# Reshaping a minibinder against a pentapeptide repeat protein

The target is a pentapeptide repeat protein from Magnetococcus.

Target sequence: MKERFESREALLEAHGKDGSLKDCELSFLDLSGLDLSGLDLSGSTISGTFLKGTNLTGCDLNSIFVQESDFAGAIMAKADMHNTFFQRTTLDKVNMDGCNLTHTRILLCDVIGATFRSANITVGDLQGSDLSQCDFTGATLERATIRDATIEGTIFHDCNLQGLDMRKTNLHDATYKNVQGAGALFYGKSPWDGQKTDEVDIDKKLPVFDGE

The site spreads across several strands and their neighbouring loops, where a 71-residue minibinder rests its first and third helices.

Starting binder sequence: MSDSEFLLEIIANLVAFAIESGASPEVIAELERGLKRAEEVVKTFPDEEAVDLALEISRAIVRRIRDERRR

Backbone model:
Amino acid sequence: MKERFESREALLEAHGKDGSLKDCELSFLDLSGLDLSGLDLSGSTISGTFLKGTNLTGCDLNSIFVQESDFAGAIMAKADMHNTFFQRTTLDKVNMDGCNLTHTRILLCDVIGATFRSANITVGDLQGSDLSQCDFTGATLERATIRDATIEGTIFHDCNLQGLDMRKTNLHDATYKNVQGAGALFYGKSPWDGQKTDEVDIDKKLPVFDGE
Amino acid sequence: MSDSEFLLEIIANLVAFAIESGASPEVIAELERGLKRAEEVVKTFPDEEAVDLALEISRAIVRRIRDERRR
């Protein structure tokens, strides 16, 4: 049975500065603004929890599951986030610079204005998320997917996009500079080198499926 | 552990949380039906399909618990 807490005060009393939150139930709490930097939260679950502006710098977040939570403005720079799973969570303006996001799933999340500078998102799955205004400068998204994501104002500068699935995105809503795009999956014409694909968007040719 | 089995454990823990937190019998019955549905989904479907269905059930359970806590 996972250890859980009645309140943020109980959590801090039990695991304050030097405690471990590994394999904990961190659900239905308000942890906003706390300094949890460097802590081990690996294997924990976070449902219905507020972490607005929380300092998670350098945390071990490996294998956490997060749903229906709010991380807006959290600082997660250099955290180990491999094998994490976020669904329907707000990650607006989160700092994920330098994170290990390999095999991470961020599904149907609001991620507006977050930064992923120099992050490793190899084989990550960001499908269906709102990535508007995100900064991926220097990131690798090799063999990842952003299928069905919103990418308005998103920055892909100095990125490795090899094998990235970009189908069902409005490709030209983002900016691209110094991109490695070989093997990327998209419809129409690439905005970074003008090449076309043989991929066909059957939703635009067949009215039986309406982009949901 | 497969992804769908992991999600089933998440759902079971959420239902246990609601019971321990004193949710009404009506809400507990709803959540237990959700858990039973998730158990059937994981048993019945290939892992990829089961994950999608279990995620939907999990989300519904979280929202129900949040609504109960606001009352």

Here the target presents aromatic rings (F28, F65, F85), polar side chains (T45, S47, Q67, Q87) and charges (R4, E25, E68, R88, R105). Every structure and every effect on binding below comes from computation, not experiment. Each step makes one or more swaps in the incumbent, the best binder so far.

## The helices over target F28 and Q67

Step 1. Binder F17, in helix 1, lies against target R4 and F28, and binder R69, in helix 3, meets the same ring. What does F17L/R69I do?

Prediction: The variant binds more tightly and becomes the incumbent. L17 keeps both contacts and adds target E25, while I69 stays on target F28. Aliphatic side chains may fit better around this ring, though this step cannot apportion the credit.

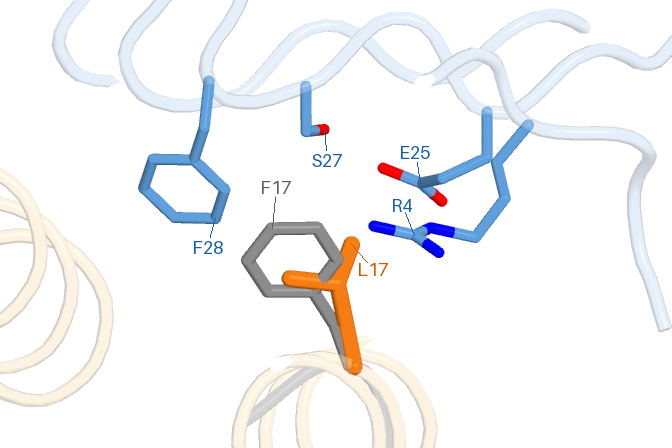
F17L, with the old side chain gray, the new one orange and target R4, E25, S27 and F28 blue. These views use one predicted model apiece and draw its polar contacts as dashes; the description keeps to bonds found in a majority of the models.

Step 2. Binder S58, in helix 3, hydrogen-bonds to target Q67. How does S58H fare?

Prediction: It is far less likely to bind, and the model cannot place it reliably. A histidine ring may be too bulky for the space that serine occupies.

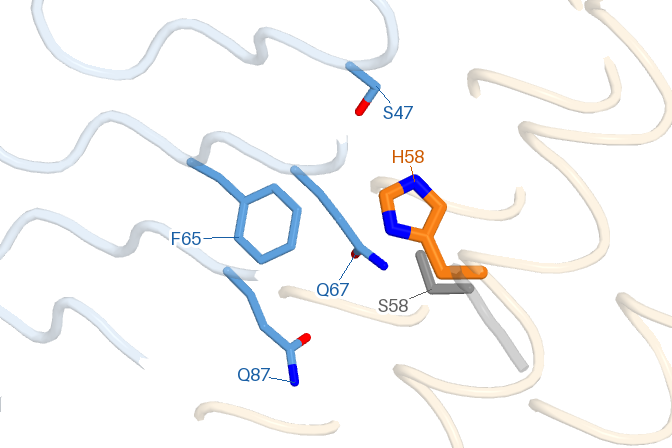
S58H beside target S47, F65, Q67 and Q87.

Step 3. In helix 1, binder I10 touches target T45 and F65, and binder L17 touches target R4, E25 and F28. In helix 3, R59 lies against target E68 and R88. What follows from I10V/L17A/R59K?

Prediction: The complex is greatly destabilized. V10 retains only target F65 and A17 only target R4, whereas K59 keeps arginine's neighbours and charge. Lost packing along helix 1 is a plausible cause, but no swap is isolated.

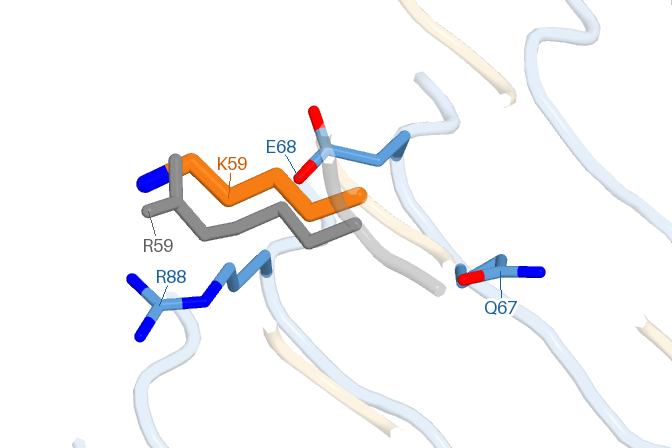
R59K near target Q67, E68 and R88.

Step 4. Binder L14 and L17, a turn apart in helix 1, both cover target F28. What happens with L14A/L17K?

Prediction: Binding is much weaker, with no dependable bound arrangement. Shortening one leucine and replacing the other with a charge probably strips nonpolar cover from the ring.

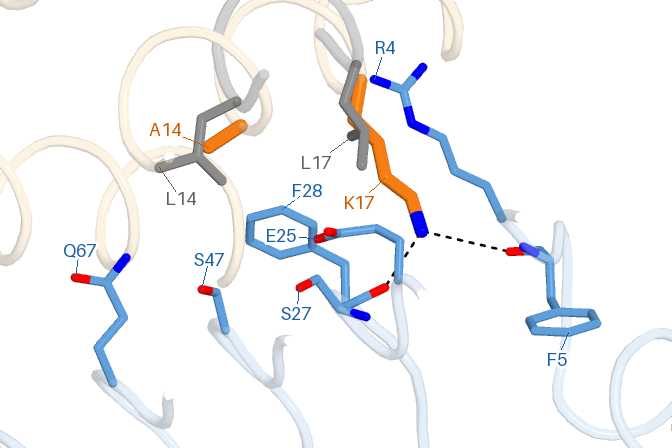
L14A/L17K amid target R4, E25, F28, S47 and Q67.

Step 5. Binder L14 rests on target F28, and binder E20, further along helix 1, forms a salt bridge with target R4. What about L14R/E20R?

Prediction: This design is much less likely to bind, and its position is uncertain. It may suffer from charge in a nonpolar patch, from repulsion by target R4, or from both.

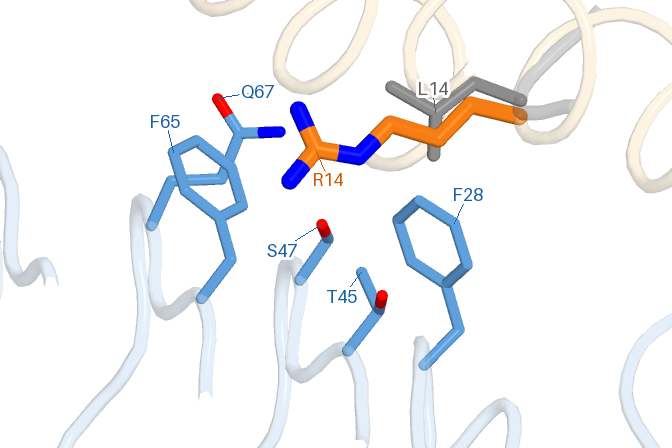
L14R laid onto the incumbent's pose, near target F28, T45, S47, F65 and Q67.

Step 6. In helix 3, binder L55 sits against target F65, F85 and Q87, and binder V62 nestles among target F28, S47, Q67 and E68. Where does L55E/V62A lead?

Prediction: The pair strongly destabilizes the complex, leaving no trustworthy pose. Burying a carboxylate against aromatic rings is costly and alanine fills less space than valine, so either swap could be responsible.

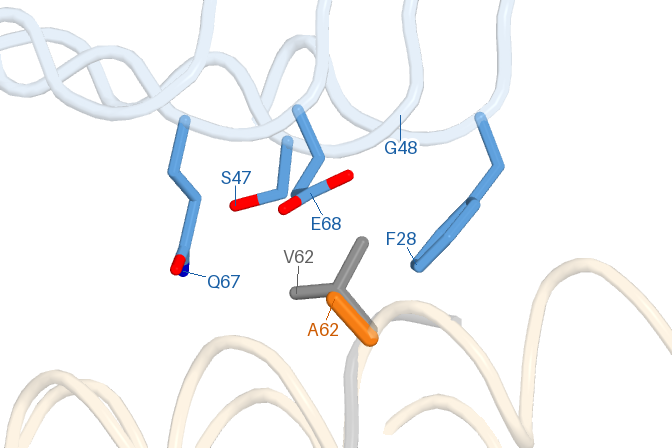
V62A laid onto the incumbent's pose, among target F28, S47, G48, Q67 and E68.

Step 7. Binder E20 pairs with target R4, binder S58 bonds to target Q67, and binder I65, in helix 3, leans on target F28. What comes of E20R/S58N/I65K?

Prediction: The variant binds far more weakly, and its contacts cannot be assigned with confidence. Charge reversal, crowding near target Q67 and a charge beside target F28 are all possible causes.

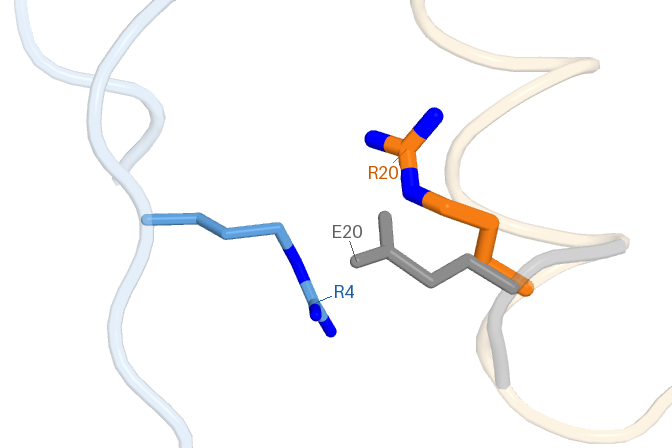
E20R laid onto the incumbent's pose, with target R4.

Step 8. Binder V62 contacts target F28 as well as the polar S47, Q67 and E68. How does the complex respond to V62T?

Prediction: It becomes much less stable. T62 still touches target F28, S47 and E68 and even hydrogen-bonds to target Q67, so the contacts alone do not explain the loss. Perhaps the new bond fails to repay the cost of taking a hydroxyl out of water.

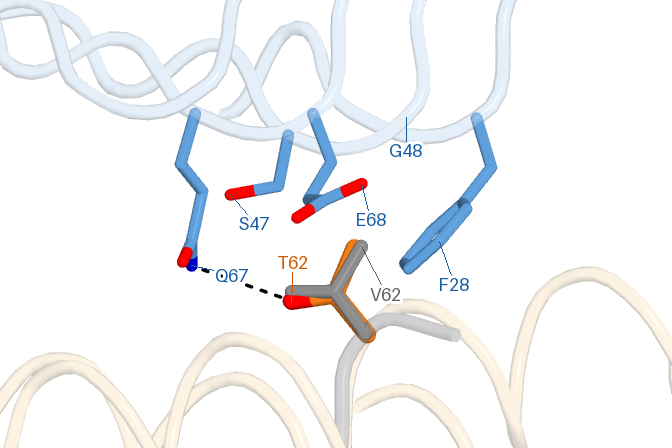
V62T among target F28, S47, G48, Q67 and E68.

Step 9. With binder V62 in that same niche between target F28 and Q67, what does V62L do?

Prediction: Binding becomes far less likely, and no convincing placement emerges. Leucine is also nonpolar but reaches further, which suggests a niche with little spare room.

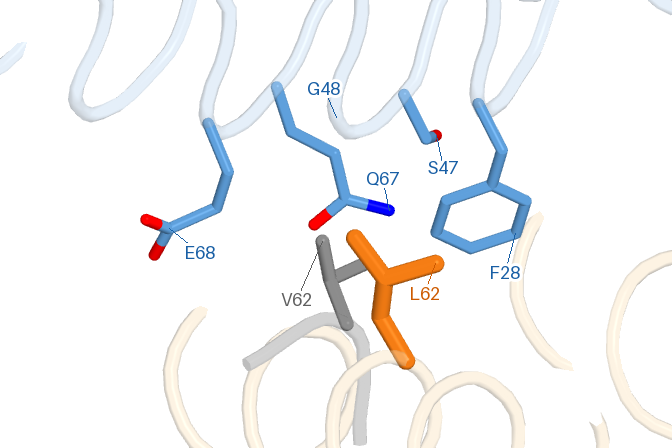
V62L with target F28, S47, G48, Q67 and E68.

## The binder's loop and the aromatic contacts

Step 10. Binder L17 touches target R4, E25 and F28, binder E20 pairs with target R4, and P46, in a binder loop, has no lasting target contact. What is the effect of L17S/E20K/P46G?

Prediction: The design binds much more weakly, and its docking is unresolved. Reduced packing, a lysine facing target R4 and a floppier loop could each contribute.

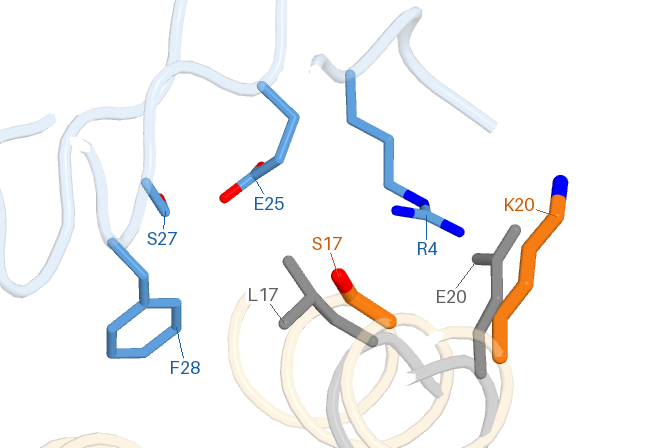
L17S/E20K near target R4, E25, S27 and F28.

Step 11. Binder F6, in helix 1, meets target F65, while binder loop residue F45 has no regular target partner. R66, in helix 3, engages target E68 through a salt bridge and a hydrogen bond to its backbone. What does F6W/F45Y/R66L bring?

Prediction: The swaps stabilize the complex, and all three pass into the incumbent. W6 spans target F65 and F85, L66 settles on target F28 and G48, and Y45 still lacks a steady contact. Broader nonpolar packing seems to outweigh the lost polar bonds, although each swap's share is unknown.

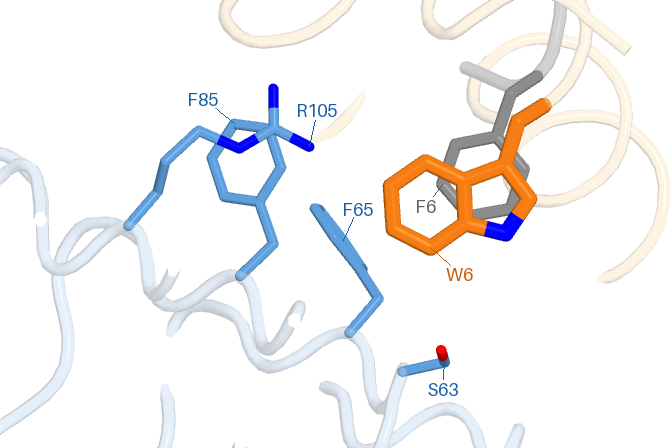
F6W beside target S63, F65, F85 and R105.

Step 12. Binder I65 lies on target F28. How does I65K fare alone?

Prediction: Binding is far weaker. K65 still reaches target F28, but binder V62 loses its contact with that ring. The branched isoleucine probably helps organize this nonpolar cluster, and its loss may also have mattered in step 7.

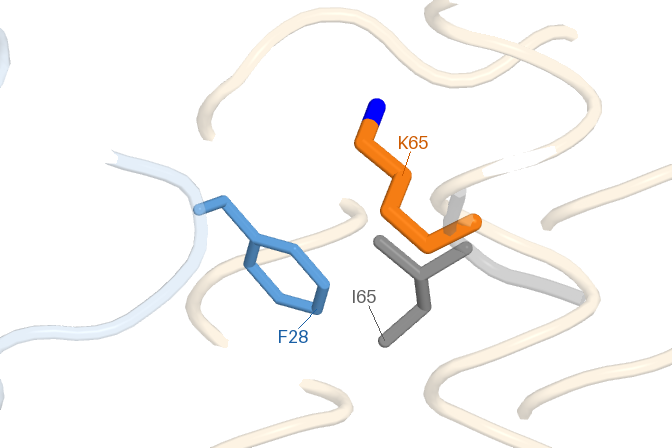
I65K next to target F28.

## The rim of the interface

Step 13. Binder D3, in helix 1, forms a salt bridge with target R105, as binder E56, in helix 3, does with target R88. What happens with D3W/E56D?

Prediction: The variant is less likely to bind. W3 lies against target F85 and R105, D56 makes no sustained contact, and both salt bridges are gone. The added packing apparently does not cover the loss.

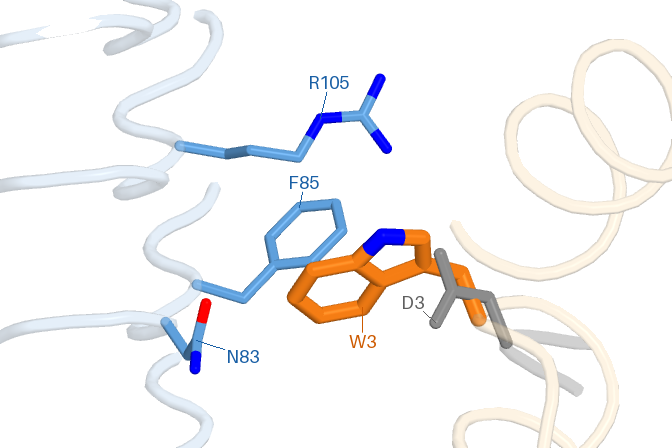
D3W near target N83, F85 and R105.

Step 14. Binder N13, in helix 1, only grazes target M1, K2 and E25. What does N13A do?

Prediction: Binding is essentially unchanged, and the incumbent stays. A13 just brushes target E25, suggesting that these glancing contacts contribute little.

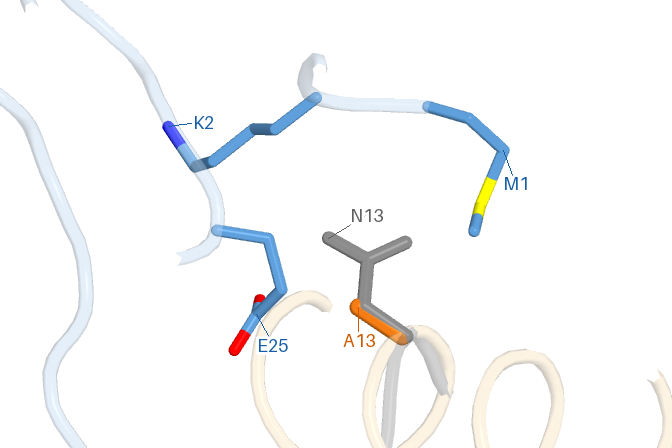
N13A with target M1, K2 and E25.

Step 15. Binder D3 pairs with target R105, and binder L66 covers target F28 and G48. What results from D3N/L66F?

Prediction: The complex is sharply destabilized. N3 has no steady partner, and F66 shifts to target F50. Binder L55 also loses its backbone hydrogen bond to target Q87, and binder R63 its packing against target E68. The missing charge, the larger ring or both may unsettle the fit.

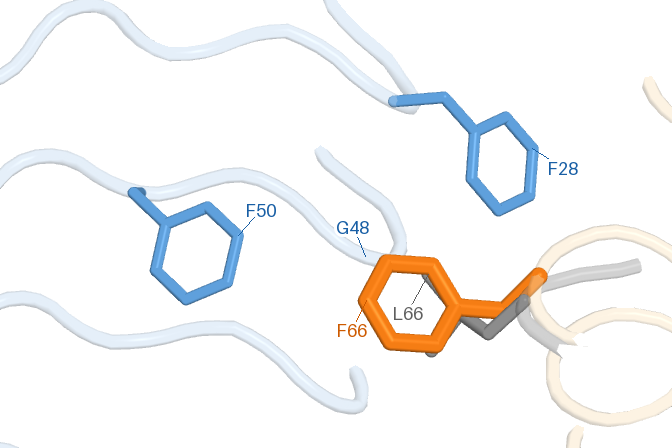
L66F beside target F28, G48 and F50.

Step 16. Binder E56 forms a salt bridge with target R88. What does E56D do by itself?

Prediction: Stability stays about level, and the incumbent keeps E56. The shorter D56 loses the bridge, which therefore seems dispensable. This points to D3W as the costly swap in step 13.

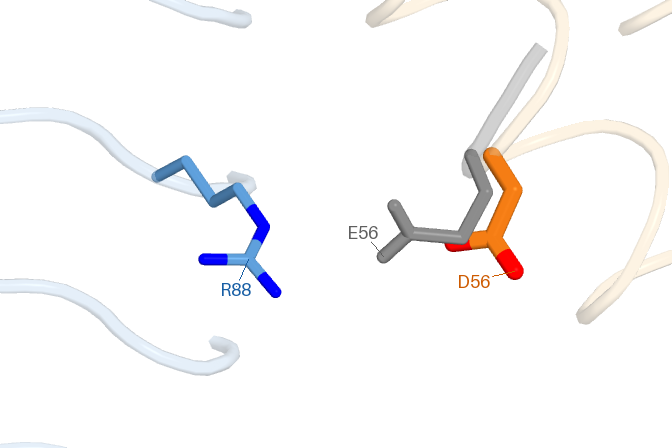
E56D with target R88.

Step 17. Binder R59 forms a salt bridge with target E68 while lying against the positively charged target R88. How does R59S turn out?

Prediction: It binds more tightly and takes over as the incumbent. S59 touches target E68 and hydrogen-bonds to it. Relief of repulsion from target R88 is a likely reason, a benefit that the lysine of step 3 would not offer.

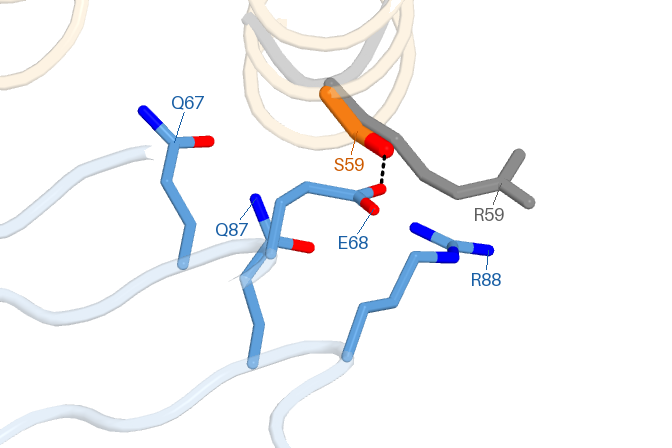
R59S among target Q67, E68, Q87 and R88.

Step 18. Binder I69 touches target F28 from near the end of helix 3. What follows when I69R restores the starting residue?

Prediction: Binding is about as likely as before, so I69 stays. R69 also lies on target F28, presumably through its hydrocarbon stem. This hints that F17L supplies the gain in step 1, though the surrounding design now differs.

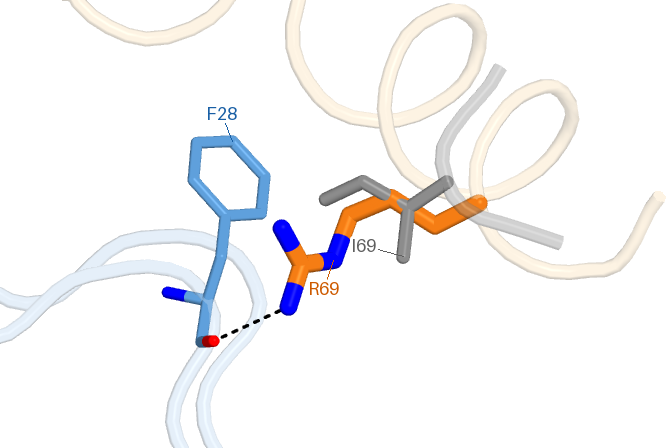
I69R beside target F28.

## The whole interface

The best design carries F6W/F17L/F45Y/R59S/R66L/R69I. It is predicted to bind far more tightly than the starting binder, and its interface is modelled with confidence.

Final binder sequence: MSDSEWLLEIIANLVALAIESGASPEVIAELERGLKRAEEVVKTYPDEEAVDLALEISSAIVRRILDEIRR

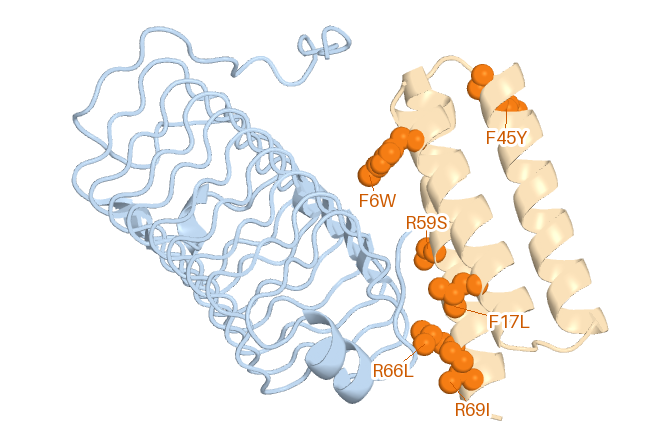
The final complex, with the target pale blue, the binder pale orange and side chains that differ from the start as orange spheres.

The predictions favor nonpolar cover for the target's aromatic rings. Binder L14, L17, V62, I65 and L66 surround target F28, while binder W6, L7, I10 and L55 cover target F65, with W6 and L55 extending to target F85. The clearest evidence is for valine at binder position 62, where neither threonine nor leucine serves, and for isoleucine over lysine at 65. Support for the others comes from combined swaps or, for L7, from contacts alone.

Facing target Q67 and E68, the predictions favor small hydrogen-bonding side chains, namely serines at binder positions 58 and 59. They also lean toward acids at 3 and 20, opposite target R105 and R4. Binder positions 13, 56 and 69 tolerate the swaps tried. By the model, the things to avoid are extra bulk at 58 or 62, a hydroxyl at 62, trimmed or charged side chains in the middle of the nonpolar patches, and positive charge next to target R4 or R88.